Side-chain replacements in a minibinder against mitochondrial presequence protease

A loop tyrosine, touched by four side chains of the starting binder, is the landmark of this site on mitochondrial presequence protease from Botryosphaeriales. The binder has 74 residues and meets the target with its first and third helices. Every structure here is computed, and every verdict on binding is a prediction drawn from a modelled interface, not a measurement.

Target sequence: MLPTLSDVPTHHPDCCLSLSNSLFSTLSQILSPSKGPVLSIGAGSGLLEAILGSRDPIRTVEGVEVNSSVNKYLPEESSFVVGGTWDLCPRARDASVWVFVYPRVPALVERYFETFGQARLELAVFLGPKADWADFQCAFRVPGFTNAEIVEDCGLVPYEVMAVIRKEQADK

Starting binder: SEEAFRRLNEKYRKVFLEVIREYYKDKLSEERLQRLLSEVAEEFTKIFYRVKASGLGKHMIYEEAFEVAKRLAQ

Predicted complex (target, then binder):
């Protein structure tokens, strides 16, 4: 059962990121130009991803994790398991949107972008502590994508940040 | 190692204090703000090492430090 959210960013035990109605309204707005699948890399319990899917039921929302037993909220068909913490999920090649929630390893994020970033990716989102962002900032400098934009007033607690890169439009 | 943890504490604390300064700069006098930042810096360090010793996730450091900052700012 999904929790009832409010306008006050609040941490739920099943999610590292603070959650609020404003957060999901902002995510819906950020995602709206990119209609393809969303892949959450490091989905954990799947709570954030399940809420996102419930608010946009036409959109495919999938999660990646190393241990299937941690998934509590995503349907089995939307949860993908990799062999180890360094392994890349090949679903990333087909996704239009990647979301990294409290990622732990900048080098792994770099590998996703190097391996799959030029396939079908249109949008990538960092959601995590401001204190961590400096460590991931270089990984988010991807050829053919905009510089990372910090999304203000996005419904996170003050020590968290939403950073977004988008595929640049080529001139016609 | 202990030196690696000390460097991480200093790095995370610096950014967190910048967040607190920005959050409270228009809510507190400069004198109260500087006192708050000094107190939060000390509490952040205590929380950092406690959470690391407990094996809890690093998000707990920020959650607890922010609750402390709110209490001290009252």
């Amino acid at each position: 059962m999904l929790p009832t959210l409010s306008d006050v960013p609040t941490h739920h035990p099943d999610c590292c990121l603070s959650l609020s109605n404003s957060l999901f309204s902002t995510l819906s707005q950020i995602l709206s130009p990119s209609k393809g699948p969303v892949l959450s890399i490091g989905a954990g319990s799947g709570l954030l991803e399940a809420i996102l899917g419930s608010r946009d039921p036409i959109r495919t929302v999938e999660g990646v994790e190393v241990n299937s037993s941690v998934n509590k909220y995503l349907p089995e068909e939307s949860s993908f398991v990799v062999g180890g913490t360094w392994d890349l999920c090949p679903r990333a090649r087909d996704a239009s949107v990647w979301v990294f929630v409290y990622p732990r390893v900048p080098a792994l994020v770099e590998r996703y972008f190097e391996t799959f970033g030029q396939a079908r990716l249109e949008l990538a989102v960092f959601l995590g502590p401001k204190a961590d962002w400096a460590d991931f900032q270089c990984a988010f400098r991807v050829p053919g994508f905009t510089n990372a934009e910090i999304v203000e007033d996005c419904g996170l607690v003050p020590y968290e940040v939403m950073a977004v890169i988008r595929k640049e439009q080529a001139d016609k | 190692s202990e030196e690696a943890f000390r460097r991480l504490n200093e790095k995370y604390r610096k950014v967190f204090l910048e967040v607190i300064r920005e959050y409270y700069k228009d809510k507190l006098s400069e004198e109260r703000l500087q006192r708050l930042l000094s107190e939060v810096a000390e509490e952040f360090t205590k929380i950092f090492y406690r959470v690391k010793a407990s094996g809890l996730g690093k998000h707990m450091i920020y959650e607890e430090a922010f609750e402390v900052a709110k209490r001290l700012a009252q």

That tyrosine is target Tyr159, and its binder partners are Phe16, Val19, Tyr62 and Phe66. Each round alters the parent sequence, meaning the best design so far.

Round 1, p.Glu63Tyr, is predicted to strengthen binding. Both side chains rest against target His11, but an aromatic ring probably offers the histidine more packing surface than a flexible acid does. Tyr63 enters the parent sequence.

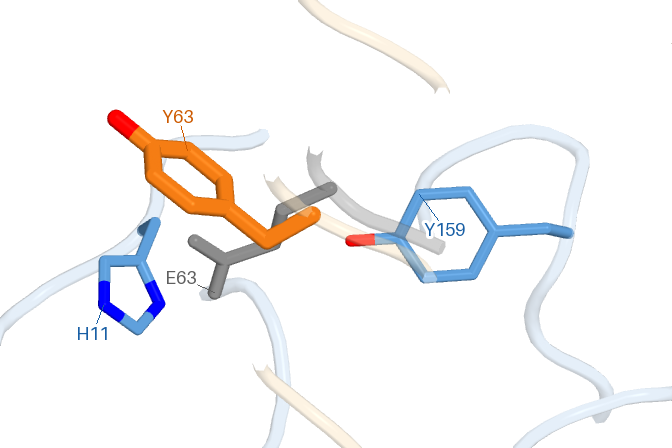
Binder p.Glu63Tyr near target His11 and Tyr159, with the old side chain gray, the new one orange and target residues blue. The close-ups each come from a single predicted structure, whose polar contacts are dashed; the discussion ignores those that don't recur across predictions.

In round 2, p.His59Ile is predicted to weaken binding greatly. The histidine, on the third helix, lies against target Cys16 and Tyr102; isoleucine keeps Tyr102 but trades Cys16 for His11. A flat, polar ring may fit between these loop residues better than a branched hydrocarbon. His59 stays.

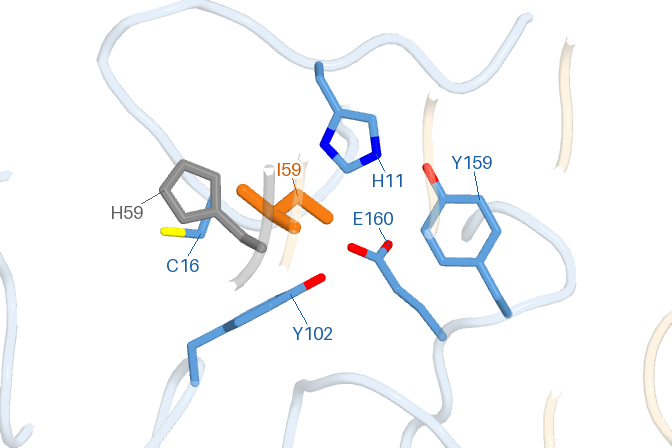
Binder p.His59Ile among target His11, Cys16 and Tyr102.

Round 3, p.Val15Thr, leaves predicted binding about the same. On the first helix, valine touches target Lys130 and Ala131, whereas the similarly shaped but more polar threonine touches only Ala131. This contact with Lys130 seems dispensable, though the parent sequence keeps valine.

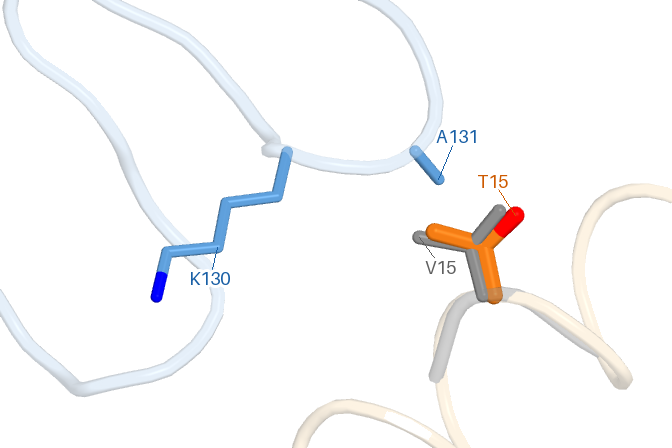
Binder p.Val15Thr beside target Lys130 and Ala131.

Round 4 combines p.Val19Arg + p.Tyr62Gln + p.Tyr63Glu and is predicted to weaken binding sharply. In the parent sequence, Val19 contacts target Lys130, Pro158 and Tyr159, while Tyr62 covers target Pro129, Ala131 and Tyr159. The variant cannot be placed reliably, so its contacts are unknown. It makes two packing positions more polar and undoes round 1, any of which could contribute, and it is dropped.

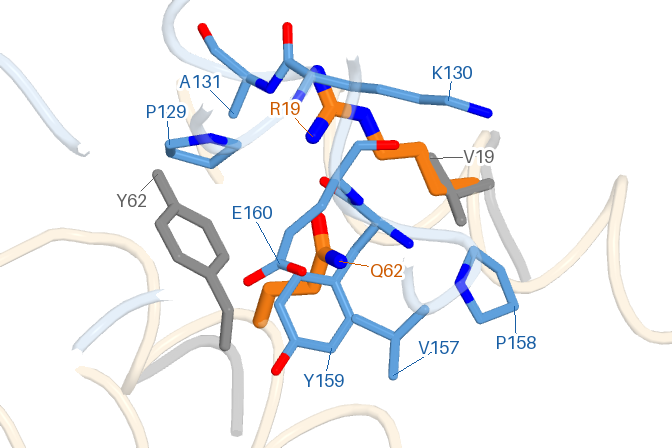
Binder p.Val19Arg + p.Tyr62Gln laid onto the earlier design's pose, near target Pro129, Lys130, Pro158 and Tyr159.

With p.Val19Gln, round 5 is predicted to weaken binding. Glutamine hydrogen-bonds to target Lys130 and still touches Tyr159, but loses Pro158; binder Phe66 meanwhile picks up target Val157. The new contacts apparently do not repay putting a polar amide where valine met the nonpolar proline ring. Val19 remains.

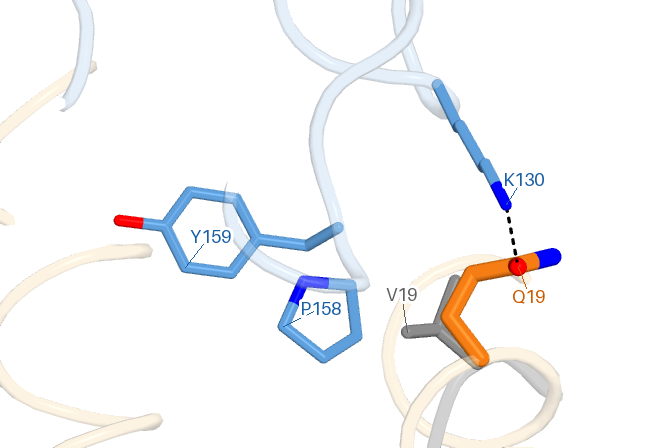
Binder p.Val19Gln with target Lys130, Pro158 and Tyr159.

Round 6, p.Val15Phe + p.Val19Trp + p.Tyr63Gln, is predicted to weaken binding by a wide margin. No trustworthy bound arrangement emerges. Two large rings may crowd the surface around target Lys130 that the valines occupied, and the ring facing target His11 is gone too, but these effects cannot be separated. None of the replacements is kept.

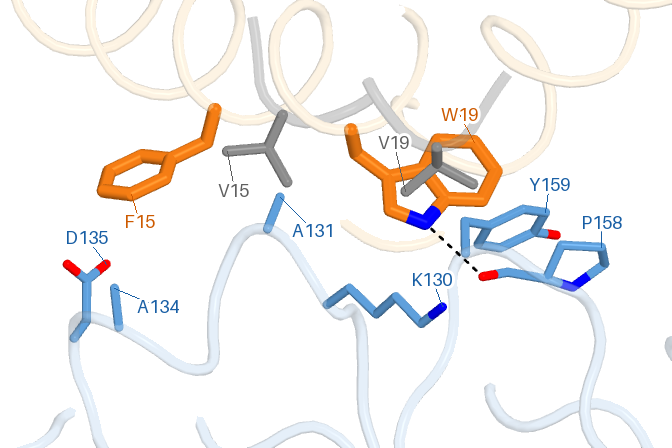
Binder p.Val15Phe + p.Val19Trp near target Lys130, Ala131, Pro158 and Tyr159.

For p.Tyr63Leu in round 7, predicted binding is essentially unchanged. Leucine leans on target His11 as tyrosine does, suggesting that nonpolar surface matters more here than aromaticity. The parent sequence retains Tyr63.

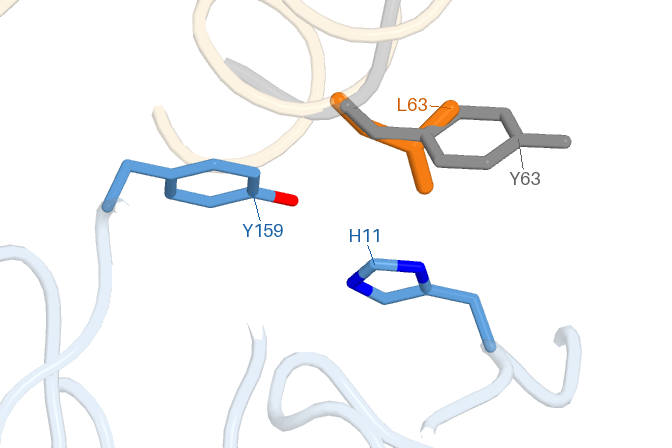
Binder p.Tyr63Leu beside target His11 and Tyr159.

Round 8, p.Phe5Leu, is predicted to strengthen binding. Neither side chain, early in the first helix, makes lasting contact with the target, so the contacts do not explain the gain. An effect on the binder's own fold is possible. Leu5 is carried forward.

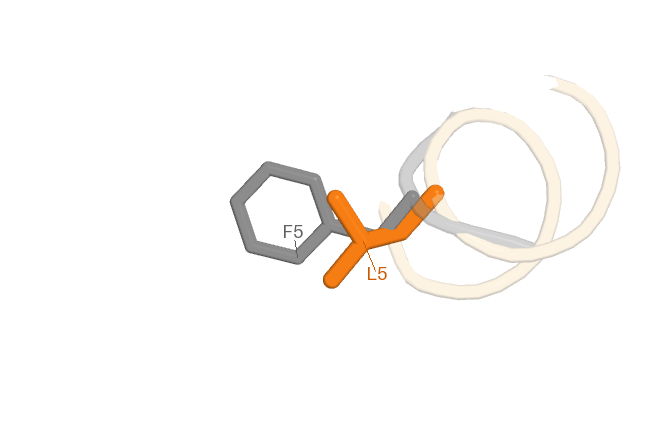
Binder p.Phe5Leu, with no target residue close enough to draw.

Together, p.Val15Met + p.Lys58Glu + p.Tyr63Val in round 9 are predicted to weaken binding. Met15 keeps target Ala131 but loses Lys130, and Val63 still touches target His11. Glu58 gives up lysine's salt bridge to target Asp132 and finds no steady partner. Placing an acid near an acid is a plausible cause, although it is not tested alone. The parent sequence stands.

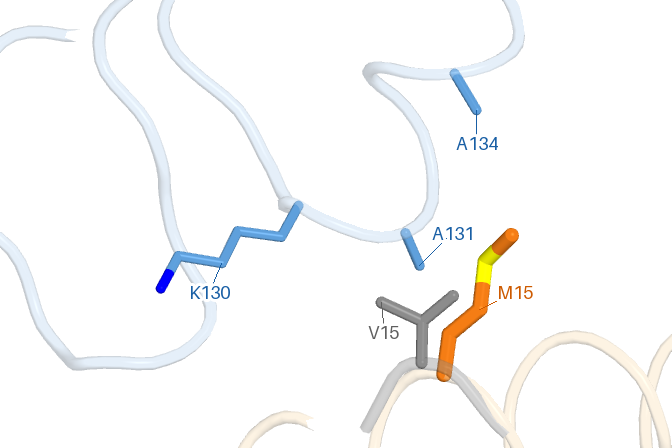
Binder p.Val15Met near target Lys130, Ala131 and Ala134.

Round 10 brings p.Tyr23Val + p.Lys58Arg + p.Tyr62Phe and is predicted to strengthen binding greatly. The smaller Val23 still reaches target Pro158. Arg58 preserves the salt bridge to target Asp132, adding contact with Tyr102 and a hydrogen bond to the Pro103 backbone. Phe62 covers target Pro129, Ala131 and Tyr159 as tyrosine did, perhaps without the cost of stripping water from a hydroxyl. Binder Tyr12 also gains a hydrogen bond to target Asp132. No single replacement can claim the credit, and all three join the parent sequence.

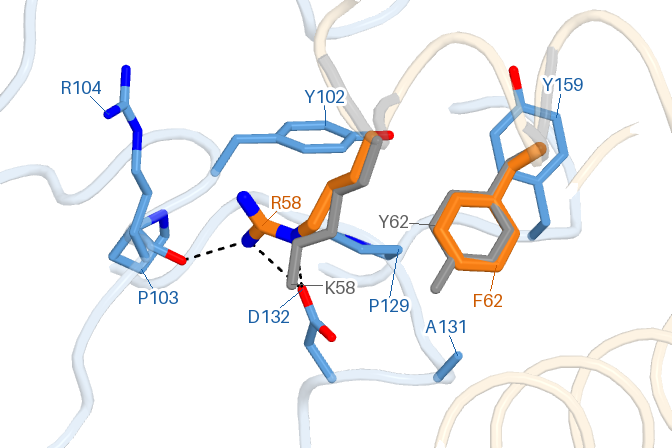
Binder p.Lys58Arg + p.Tyr62Phe among target Tyr102, Pro103, Pro129, Ala131, Asp132 and Tyr159.

In round 11, p.Tyr63Phe makes no appreciable difference to predicted binding. The ring still meets target His11, so the hydroxyl appears unnecessary, in agreement with the leucine result. Tyr63 is retained.

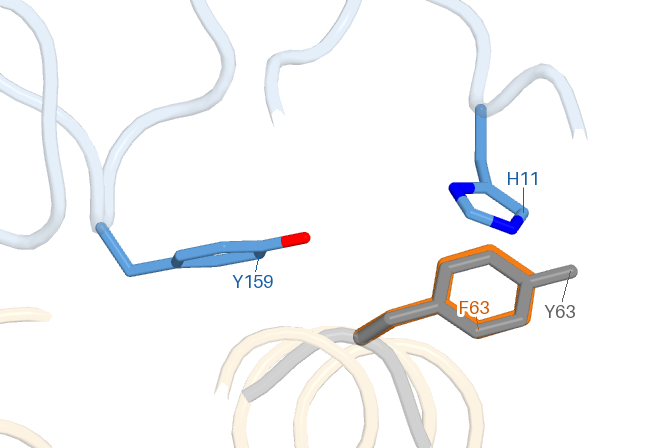
Binder p.Tyr63Phe next to target His11 and Tyr159.

Round 12, p.Arg58Lys, holds predicted binding about level. Lysine now makes the same contacts as arginine with target Tyr102, Pro103 and Asp132, and binder Tyr12 adds packing against that aspartate. Either positive side chain seems to serve, so the gain in round 10 more likely comes from position 23, position 62 or both. Arg58 stays.

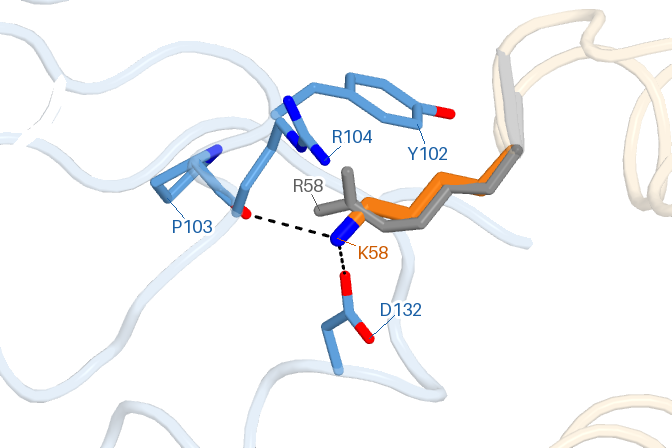
Binder p.Arg58Lys with target Tyr102, Pro103, Arg104 and Asp132.

Round 13, p.Tyr12Arg + p.Phe62Trp + p.Tyr63Gln, is predicted to weaken binding. Tyr12 rests on target Ala131 and hydrogen-bonds to Asp132, whereas arginine only grazes them. Trp62 keeps phenylalanine's three partners, and Gln63 adds a hydrogen bond to target His11. Binder Arg58 loses target Tyr102 and lies near the likewise positive target Arg104. Lost packing and charge repulsion may outweigh the new bond, but the blame cannot be divided. The set is discarded.

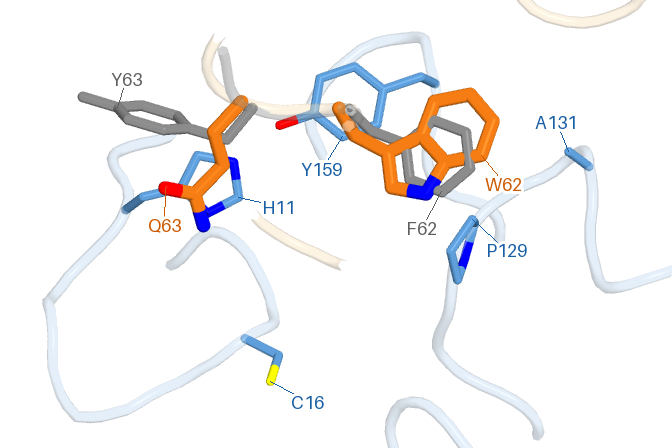
Binder p.Phe62Trp + p.Tyr63Gln near target His11, Pro129, Ala131 and Tyr159.

The replacement in round 14, p.Phe62Ile, is predicted to weaken binding severely. Isoleucine touches target Pro129 and Tyr159 but misses Ala131. Binder Phe16 also loses target Tyr159, and binder Arg58 again sits close to target Arg104. Being nonpolar is evidently not enough: the broad ring may seat both helices against the site. Phe62 remains.

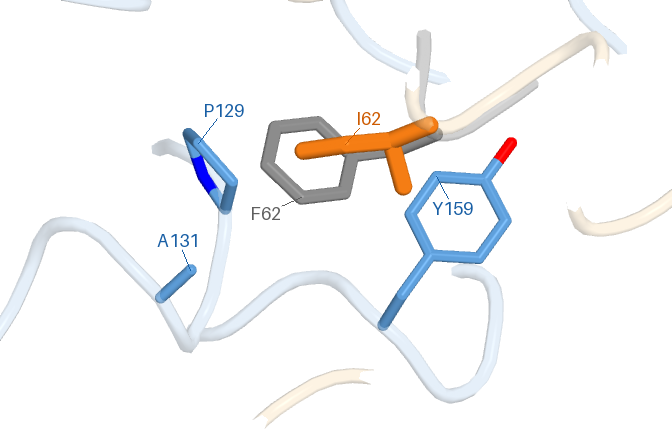
Binder p.Phe62Ile facing target Pro129, Ala131 and Tyr159.

Round 15, p.Val19Ile, is predicted to be neutral for binding. In the current parent sequence, valine touches only target Pro158 and Tyr159; isoleucine keeps both and reaches Lys130 as well. The extra carbon seems to fit without adding much, and Val19 is kept.

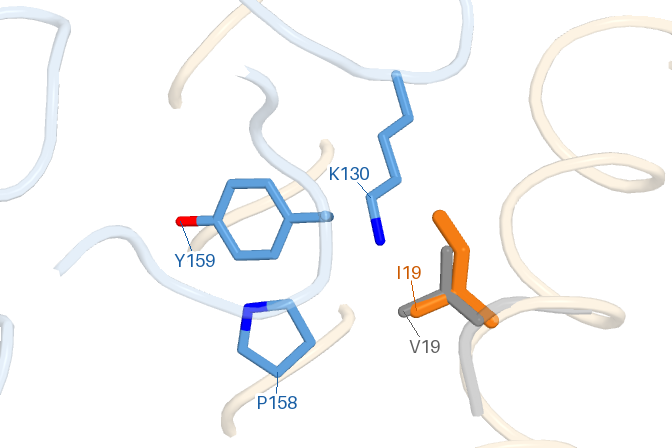
Binder p.Val19Ile beside target Lys130, Pro158 and Tyr159.

With p.Phe66Leu in round 16, predicted binding scarcely moves. Leucine holds target Tyr159 but loses Pro158, while binder Tyr63 gains a backbone hydrogen bond to target Tyr159. These changes may offset each other, or both may be minor. Phe66 stays.

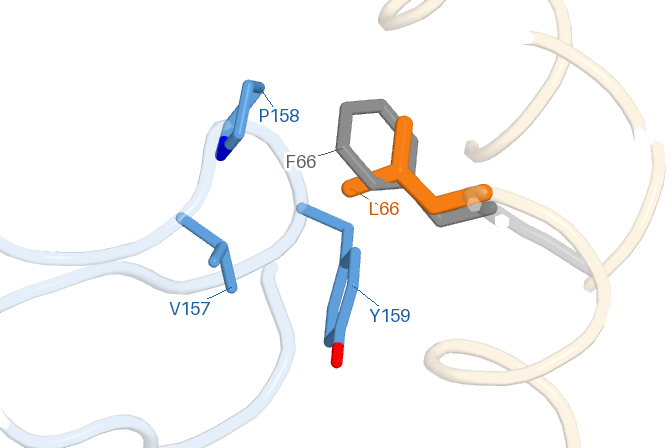
Binder p.Phe66Leu near target Val157, Pro158 and Tyr159.

The best design overall comes from round 10. It carries p.Phe5Leu + p.Tyr23Val + p.Lys58Arg + p.Tyr62Phe + p.Glu63Tyr and is predicted to bind far more strongly than the start.

Final binder: SEEALRRLNEKYRKVFLEVIREVYKDKLSEERLQRLLSEVAEEFTKIFYRVKASGLGRHMIFYEAFEVAKRLAQ

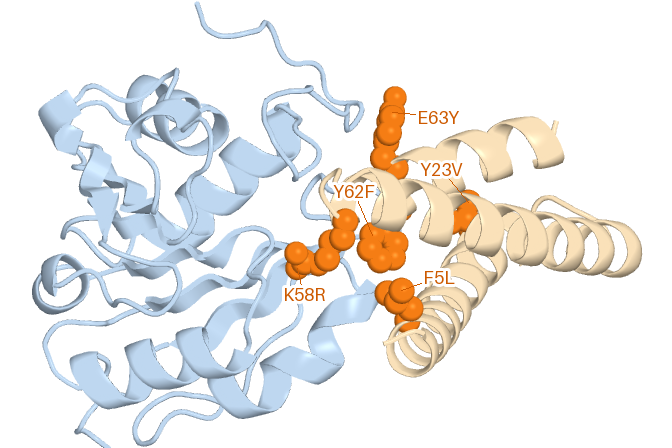
The whole final complex, with the target pale blue, the binder pale orange and side chains that differ from the start as orange spheres.

The predictions favor a nonpolar binder face over target Pro129, Ala131, Pro158 and Tyr159, built from Val15, Phe16, Val19, Val23, Phe62 and Phe66. Position 62 does best with phenylalanine, and position 19 with valine or isoleucine. Val23 is supported only as part of a combination, while Leu5 helps from outside the interface. Other positions are more forgiving: 15 accepts threonine, 66 accepts leucine, and 63 takes tyrosine, phenylalanine or leucine against target His11.

Around that face, the predictions favor binder His59 against target Cys16 and Tyr102, and arginine or lysine at 58 opposite target Asp132. The final model also pairs binder Tyr12 with target Asp132 and binder Lys11 with target Asp135, though neither is tested alone. The clearest things to avoid are isoleucine at 59 or 62, glutamine at 19 and glutamate at 63. An acid at 58 and bulky rings at 15 and 19 are also suspect, on the evidence of combined replacements only.